Nanobody substitutions against the Phe92 loop of an HMG-CoA reductase sequence

The most distinctive feature of this site is a phenylalanine side chain in a loop, with one glutamate just before it and another two residues after it. The target is hydroxymethylglutaryl-CoA reductase from a Nitrospirota bacterium, and the sequence used may be a single domain of it.

Target sequence: MKNIEAGFEFVLENSLAHATITRINKIELDSIEIPLSQIELRGESGSIKAESLNEEIPMPLDKGKAVNIVLSIAQLTGGEHSIKVSVATKEFGELNFQIKDTV

The binder is a nanobody (VHH) of 118 residues.

Starting binder sequence: QVQLQESGGGLVQAGGSLRLSCAASGTISKFLLTGWYRQAPGKERELVAGITSGGNTYYADSVKSRFTISRDNAKNTVYLQMNSLKPEDTAVYYCAAHDSKSFRADYWGQGTQVTVSS

Co-folded model of the target and the binder:
Amino acid sequence: MKNIEAGFEFVLENSLAHATITRINKIELDSIEIPLSQIELRGESGSIKAESLNEEIPMPLDKGKAVNIVLSIAQLTGGEHSIKVSVATKEFGELNFQIKDTV
Amino acid sequence: QVQLQESGGGLVQAGGSLRLSCAASGTISKFLLTGWYRQAPGKERELVAGITSGGNTYYADSVKSRFTISRDNAKNTVYLQMNSLKPEDTAVYYCAAHDSKSFRADYWGQGTQVTVSS
Repeated sequence: MKNIEAGFEFVLENSLAHATITRINKIELDSIEIPLSQIELRGESGSIKAESLNEEIPMPLDKGKAVNIVLSIAQLTGGEHSIKVSVATKEFGELNFQIKDTV
Repeated sequence: QVQLQESGGGLVQAGGSLRLSCAASGTISKFLLTGWYRQAPGKERELVAGITSGGNTYYADSVKSRFTISRDNAKNTVYLQMNSLKPEDTAVYYCAAHDSKSFRADYWGQGTQVTVSS
């Protein structure tokens, strides 16, 4: 995870099987929910705003590939941060996970 | 640390059934996904079936409708019921668990051989 000019980004790597992300249900940074309007997914095939995702316009994510999640927020202070993510996928249903990393 | 132990593999004729068990030494309901991979000779290991922490199930297309995954949280055990087995299901089957704090399988069993004869 790292600060960038547009705000803050972290990476989701897929080690399971082919996944099709159809919705971002929720992202919490240090227990603060980030509005969907401030979330963008950047993958190999291009970028999409989280609020634009649906079953007809999803983000595909093959096994072994990654997507960058960009949060349009103020840059974070150095140190450890916690991100909770809930996404809907076609293949796995809802996946809920947590990332802890240092900026 | 969680240890995983598979059982239930063996030799079966095509069209037959087997049930695999994966006993865990600790709580498995918290993992992002717990399930079964298989690896046939000369092929890459593939995810066959899984159960998420939320209880959703995943199946590879090659096994849909024939295989059923289930989880008994009280026994910390995951089962794979394999029906209508085909020779192409022949592989070593591995139980695996994916920690919700990482996206990779962190725990693996030793594997159990399933052989389906024609």

The phenylalanine is Phe92, and its glutamate neighbours are Glu91 and Glu94. Around it, the target offers a strand running from Glu94 to Ile99, the strand residues Glu13 and Asn14, and a loop with Ser15, Leu16 and Ala17. The site is therefore a mix of greasy side chains, negative charge and exposed backbone. Binder residues are numbered by simple count along the chain shown, not by an antibody scheme. Every structure and every verdict on binding here is predicted; none is measured. Each candidate is compared with the parent, the best design so far, which at first is the starting design.

1. Phe103 to Met, in the binder's CDR3. This candidate is predicted to bind better than the starting design and becomes the parent. The starting design has no dependable modelled placement on the target, so there are no old contacts for Phe103 to compare. Met103 rests against the target's Glu13, Asn14 and Leu16, and its backbone hydrogen-bonds to Ser15. Methionine stays hydrophobic without an aromatic ring, which may suit this mixed patch, though the contacts cannot show what the phenylalanine lacked.

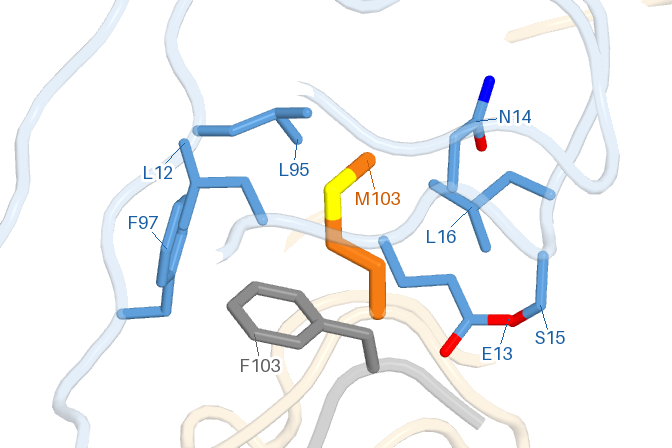
Close-up of Phe103 to Met with target residues including Glu13, Asn14, Ser15 and Leu16; the old side chain is gray, the new one orange and the target's residues blue. Each close-up shows one of several predicted models, with close polar atoms joined by dashes; the text follows the consensus of the predictions, so the two can differ.

2. Lys101 to Arg, in CDR3. The calculation hardly separates this candidate from the parent, which stays in place. Lys101 has only a light touch on the target's Gln98 and Ile99, and Arg101 has the same. Both side chains are long and positively charged, so a similar result is perhaps to be expected.

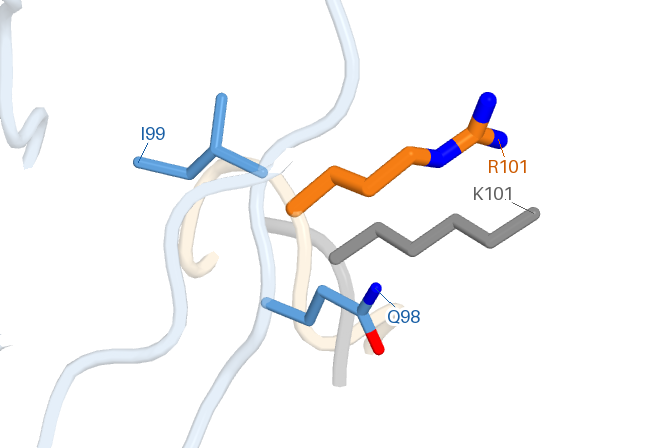
Close-up of Lys101 to Arg with the target's Gln98 and Ile99.

3. Thr52 to Phe, in CDR2. This candidate is strongly disfavored by the calculation, and the parent is kept. Thr52 sits lightly against the target's Phe92, Glu94 and Leu95. With phenylalanine there, the model no longer finds a reliable placement for the binder. The likely problem is size, since the new side chain is far larger than threonine.

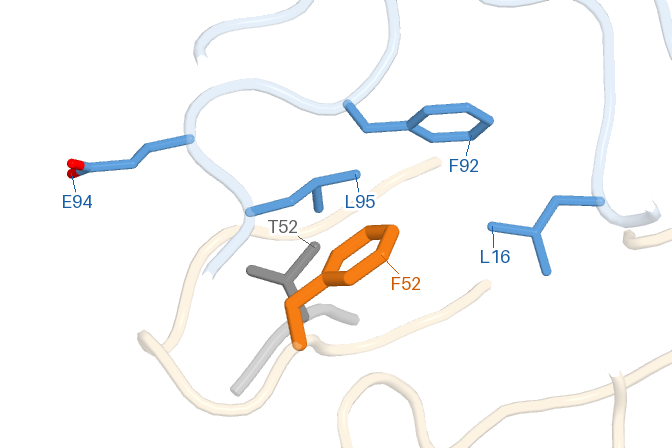
Close-up of Thr52 to Phe with the target's Leu16, Phe92, Glu94 and Leu95.

4. Thr52 to Ser, in CDR2. The candidate is predicted to bind worse than the parent, so it is not carried forward. The starting contacts are the same light ones with the target's Phe92, Glu94 and Leu95, and again no trustworthy placement remains. Serine keeps the hydroxyl but lacks threonine's methyl group, so that small nonpolar group may matter beside Phe92 and Leu95.

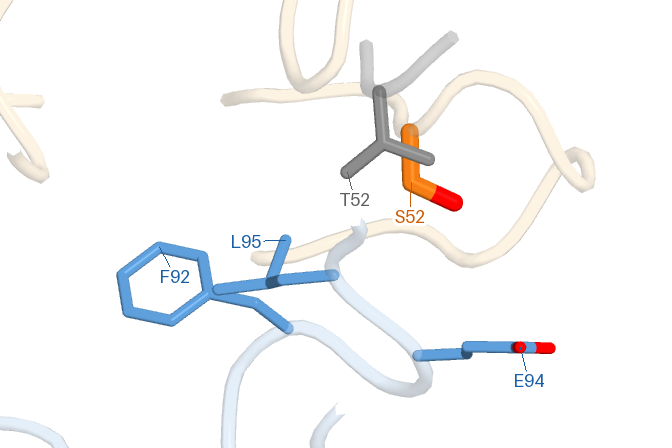
Close-up of Thr52 to Ser with the target's Phe92, Glu94 and Leu95.

5. Leu32 to Phe, in CDR1. Predicted binding is about level with the parent's, and the parent stays. Leu32 lies against the target's Leu95 and Phe97, while Phe32 keeps only the contact with Phe97. Both side chains are hydrophobic, which probably explains why the exchange costs so little.

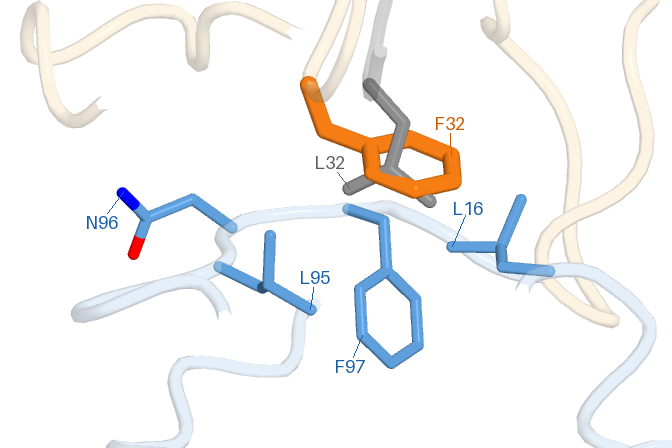
Close-up of Leu32 to Phe with the target's Leu16, Leu95, Asn96 and Phe97.

6. Ser53 to Asn, in CDR2. This candidate is favored by the calculation and becomes the new parent. Ser53 has no lasting contact with the target. Asn53 lies against the target's Asn96, and its side chain hydrogen-bonds to that residue's backbone. The longer polar side chain probably reaches what serine cannot. Nearby, the binder's Met103 gains contact with the target's Phe97 as Ser100 loses it.

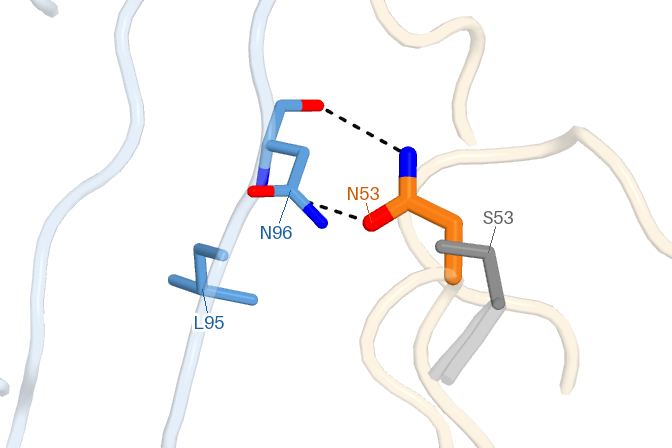
Close-up of Ser53 to Asn with the target's Leu95 and Asn96.

7. Leu32 to Gly, in CDR1. The candidate is predicted to bind far worse, and the parent is retained. Leu32 covers the target's Leu95 and Phe97. Glycine has no side chain to do this, and the modelled complex loses any dependable placement. The loss of a hydrophobic side chain is the probable reason, which agrees with the near-neutral result for phenylalanine at this position.

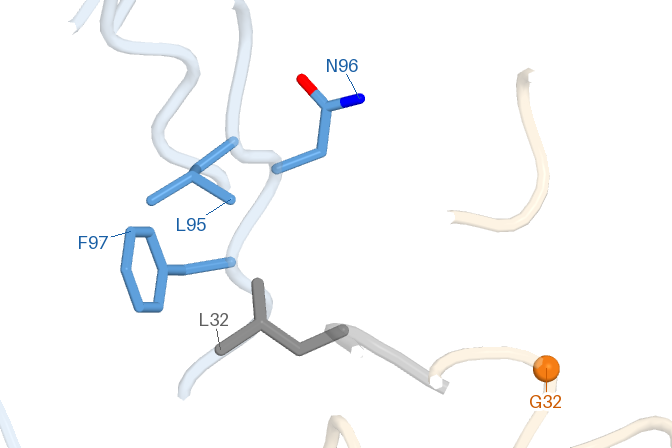
Close-up of Leu32 to Gly, with the variant laid onto the earlier design's pose, beside the target's Leu95, Asn96 and Phe97.

8. Leu33 to Phe, in CDR1, together with Tyr58 to Leu, in CDR2. The pair is heavily disfavored by the calculation, and the parent stands. In the parent, Leu33 lies against the target's Leu16 and Phe92, and Tyr58 against Glu91 and Phe92. Neither new side chain has a reliable modelled position. Both substitutions alter the surroundings of Phe92, and this candidate cannot say which one does the damage.

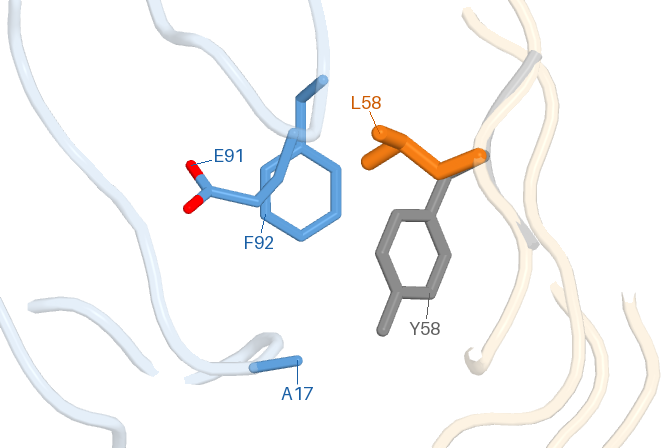
Close-up of Tyr58 to Leu, with the variant laid onto the earlier design's pose, beside the target's Ala17, Glu91 and Phe92.

9. Arg104 to Trp, in CDR3. Predicted binding is worse, and the substitution is dropped. Arg104 contributes through its backbone, which hydrogen-bonds to the target's Ser15; Trp104 has no lasting contact at all. The binder's Met103 also loses its contacts with the target's Glu13 and Phe97, although Ser100 gains one with Phe97. The bulky tryptophan may disturb this part of the loop.

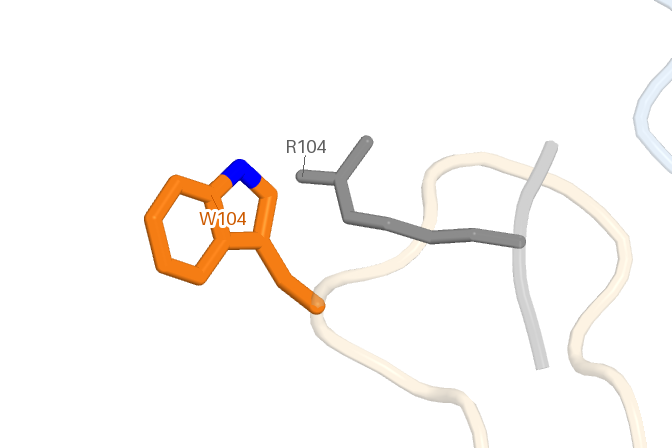
Close-up of Arg104 to Trp, with the old binder laid onto the new pose and no target residue close enough to be drawn.

10. Arg104 to Pro, in CDR3. The calculation disfavors this candidate too, and the parent remains. The backbone hydrogen bond to the target's Ser15 gives way to a glancing contact. The binder's Leu33 loses the target's Leu16, and Met103 loses Phe97. Loss of the backbone bond, shared with the tryptophan variant, is a plausible reason for the weaker prediction.

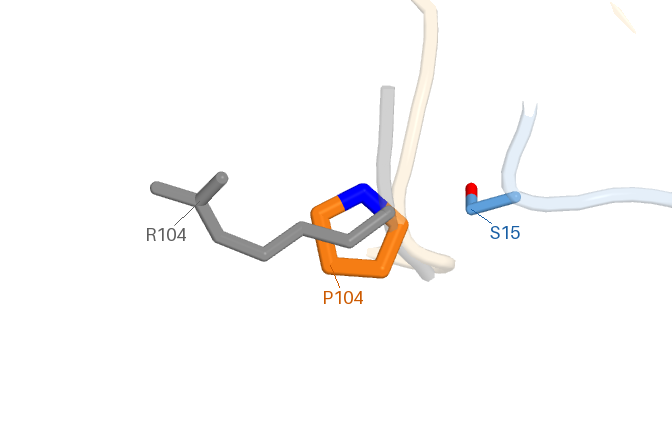
Close-up of Arg104 to Pro with the target's Ser15.

11. His98 to Thr, in CDR3. This candidate is predicted to bind better and is carried forward as the parent. The direct contact actually shrinks: His98 rests on the target's Leu16, which Thr98 only grazes. The changes lie elsewhere in the binder. Leu32 gains Asn96, while Met103 gains Leu95 and a backbone-to-backbone hydrogen bond with Glu13. Against that, Leu33 loses Phe92 and Met103 no longer lies against Glu13. The smaller side chain may give its neighbours room to settle.

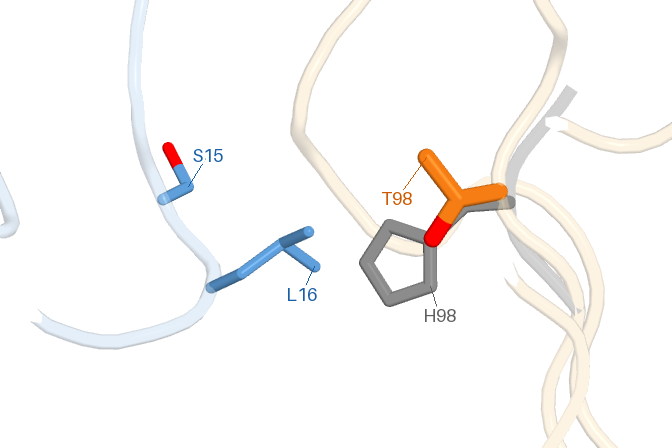
Close-up of His98 to Thr with the target's Ser15 and Leu16.

12. Ser100 to Pro, in CDR3. The calculation favors the substitution, and this candidate becomes the parent. Ser100 and the target's Gln98 share a backbone-to-backbone hydrogen bond, which Pro100 keeps while adding contact with Phe97 and Gln98. The larger, nonpolar side chain probably suits Phe97 better than serine does. In the same model, the binder's Leu33 trades Leu16 for Phe92, and Met103 gains Phe92 and a backbone hydrogen bond to Ser15.

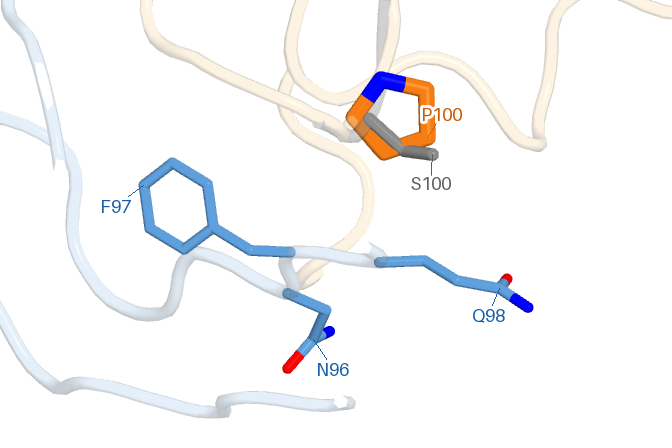
Close-up of Ser100 to Pro with the target's Asn96, Phe97 and Gln98.

13. Asn56 to Gly, in CDR2, together with Lys101 to Ser, in CDR3. The pair is predicted to bind better, and both substitutions pass into the new parent. The local contacts do not explain this. Asn56 lies against the target's Gly93 and its side chain hydrogen-bonds to the backbone of Glu94, whereas Gly56 merely brushes Phe92. Position 101 is only lightly in contact either way. Elsewhere, the binder's Leu33 gains Leu16 and Tyr58 gains Ala17, but Met103 loses Phe92, its bond with Glu13 and the backbone bond to Ser15 seen in the previous parent. The two effects cannot be separated.

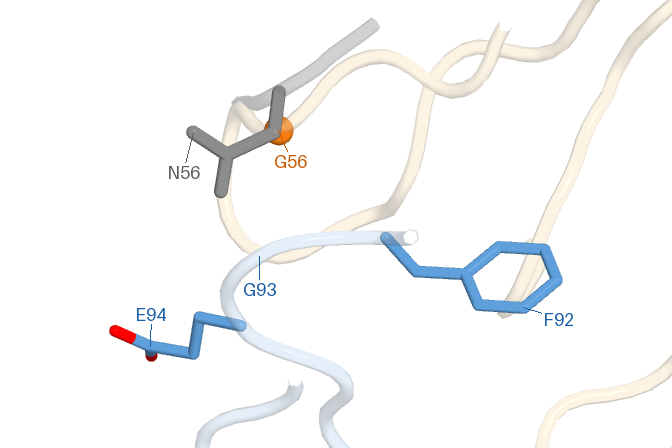
Close-up of Asn56 to Gly with the target's Phe92, Gly93 and Glu94.

14. Thr52 to Gly, in CDR2. The candidate is predicted to bind much worse than the parent, which is kept. By now Thr52 sits firmly against the target's Phe92 and Leu95, and its side chain hydrogen-bonds to the backbone of Glu94. Gly52 retains only a faint touch on Leu95. Removing the side chain removes both kinds of contact, and this likely outweighs scattered new contacts from the binder's Tyr37, Ser101 and Ser102.

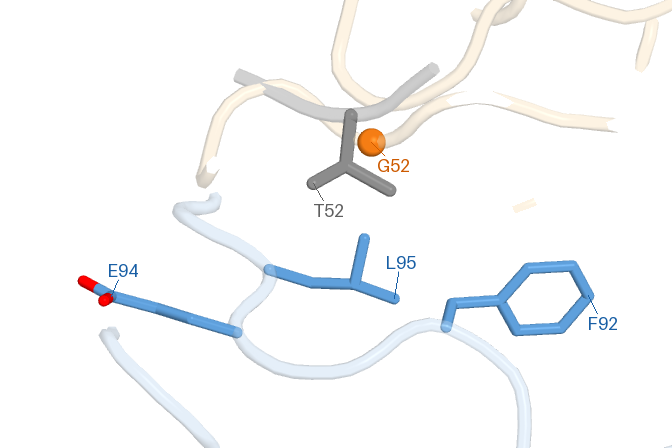
Close-up of Thr52 to Gly with the target's Phe92, Glu94 and Leu95.

15. Gly54 to Tyr, in CDR2. A large drop in predicted binding follows, and the parent stays. Gly54 makes slight contact with the target's Glu94 and Asn96. Tyr54 gains a fuller contact with Asn96, but the binder's Thr52 loses Phe92, Leu95 and its hydrogen bond to Glu94. The big aromatic side chain probably crowds out a better set of contacts than it brings.

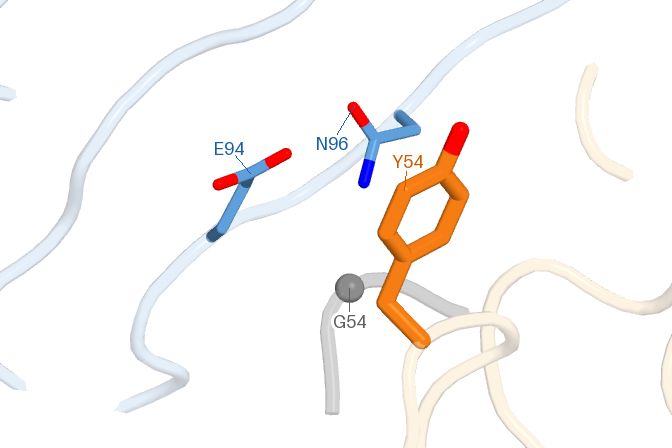
Close-up of Gly54 to Tyr with the target's Glu94 and Asn96.

16. Thr52 to Val together with Thr57 to Ile, both in CDR2. This candidate is predicted to bind worse, so neither substitution is kept. Val52 still covers the target's Phe92 and Leu95 but loses the hydrogen bond to Glu94, as valine has no hydroxyl. Ile57 loses the light contact that Thr57 has with Glu91 and Phe92. The missing hydrogen bond is a reasonable suspect, but the pair does not isolate it.

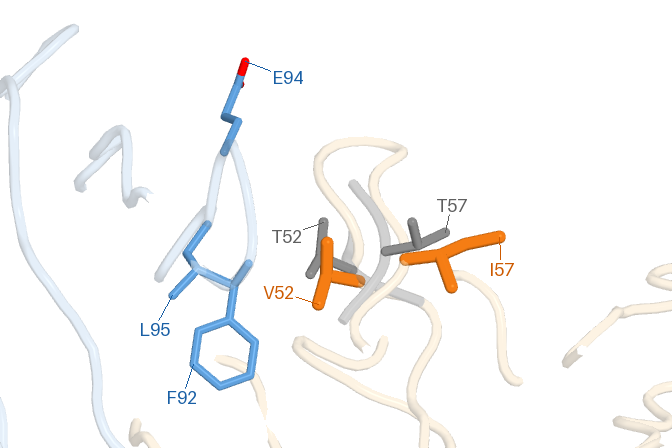
Close-up of Thr52 to Val and Thr57 to Ile with the target's Phe92, Glu94 and Leu95.

17. Tyr58 to Gln, in CDR2. The calculation strongly disfavors this candidate, and the parent holds. Tyr58 spans the target's Ala17, Glu91 and Phe92, while Gln58 keeps only Phe92. New backbone hydrogen bonds from the binder's Met103 to Glu13 and Ser15 do not rescue the prediction. Glutamine is polar but lacks the aromatic ring, which is probably what this spot misses.

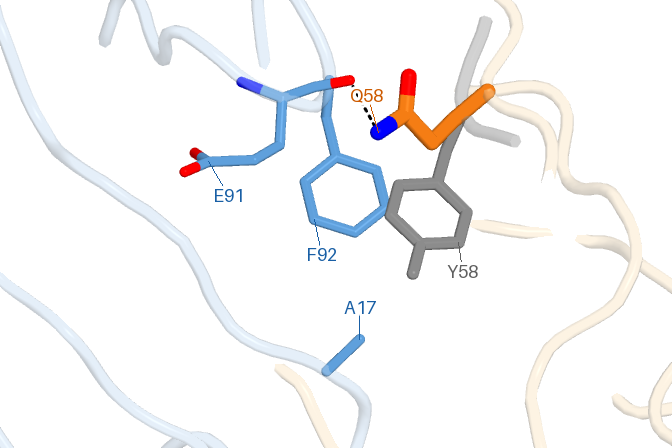
Close-up of Tyr58 to Gln with the target's Ala17, Glu91 and Phe92.

18. Met103 to Thr, in CDR3. Predicted binding is essentially unchanged, and the parent is kept. Met103 lies against the target's Asn14, Leu16 and Phe97 and shares a backbone-to-backbone hydrogen bond with Ser15. Thr103 touches the same three residues and Ser15, and its side chain hydrogen-bonds to the backbone of Glu13 and Ser15. The added polar contacts may offset the smaller hydrophobic surface.

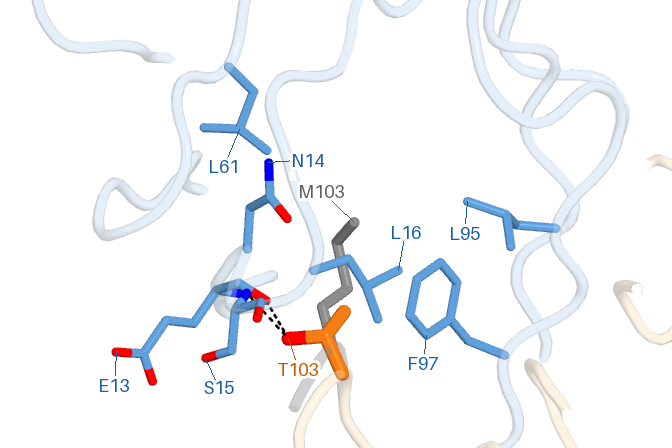
Close-up of Met103 to Thr with target residues including Glu13, Asn14, Ser15, Leu16 and Phe97.

The overall best is the parent from candidate 13. It carries Asn53, Gly56, Thr98, Pro100, Ser101 and Met103, and is predicted to bind far better than the starting design, with a confidently modelled interface.

Final binder sequence: QVQLQESGGGLVQAGGSLRLSCAASGTISKFLLTGWYRQAPGKERELVAGITNGGGTYYADSVKSRFTISRDNAKNTVYLQMNSLKPEDTAVYYCAATDPSSMRADYWGQGTQVTVSS

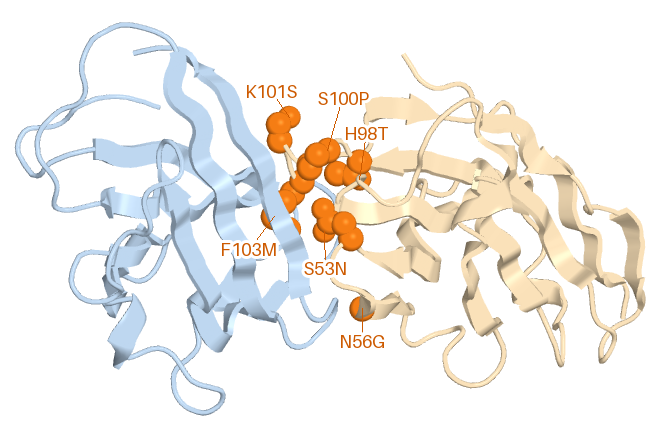
The whole final complex, with the target in pale blue, the binder in pale orange and the side chains that differ from the start as orange spheres.

What this target wants from a binder

The predictions favor a hydrophobic core ringed by a few well-placed polar contacts. Around the target's Phe92 and Leu16, the binder's Leu33, Leu47 and Tyr58 carry much of the interface. Tyr58 looks important: glutamine there is much worse, and leucine fails in a pair that also changes Leu33. Leu33 is never tested alone, and Leu47 not at all. Position 32, facing the target's Leu95, Asn96 and Phe97, wants a hydrophobic side chain; leucine and phenylalanine rank alike, and glycine is far worse.

Position 52 is the most exacting. Threonine is small, touches Phe92 and Leu95, and hydrogen-bonds to the backbone of Glu94. Phenylalanine, serine and glycine are all worse, as is valine when paired with a change at 57. Next to it, asparagine at 53 is favored for its bond to the backbone of Asn96, and glycine at 54 is better left without a bulky side chain.

In CDR3, position 103 accepts methionine or threonine against the target's Asn14, Leu16 and Phe97, and methionine is preferred to the original phenylalanine. Arginine at 104 is best kept, since tryptophan and proline both lower the prediction. Threonine at 98 and proline at 100 are favored, the latter keeping its backbone bond with Gln98. Glycine at 56 and serine at 101 help as a pair, for reasons the contacts leave open. What to avoid, on these predictions, is bulk at 52 or 54, and the loss of the side chains at 32, 52 and 58 that cover the target's exposed hydrophobic residues.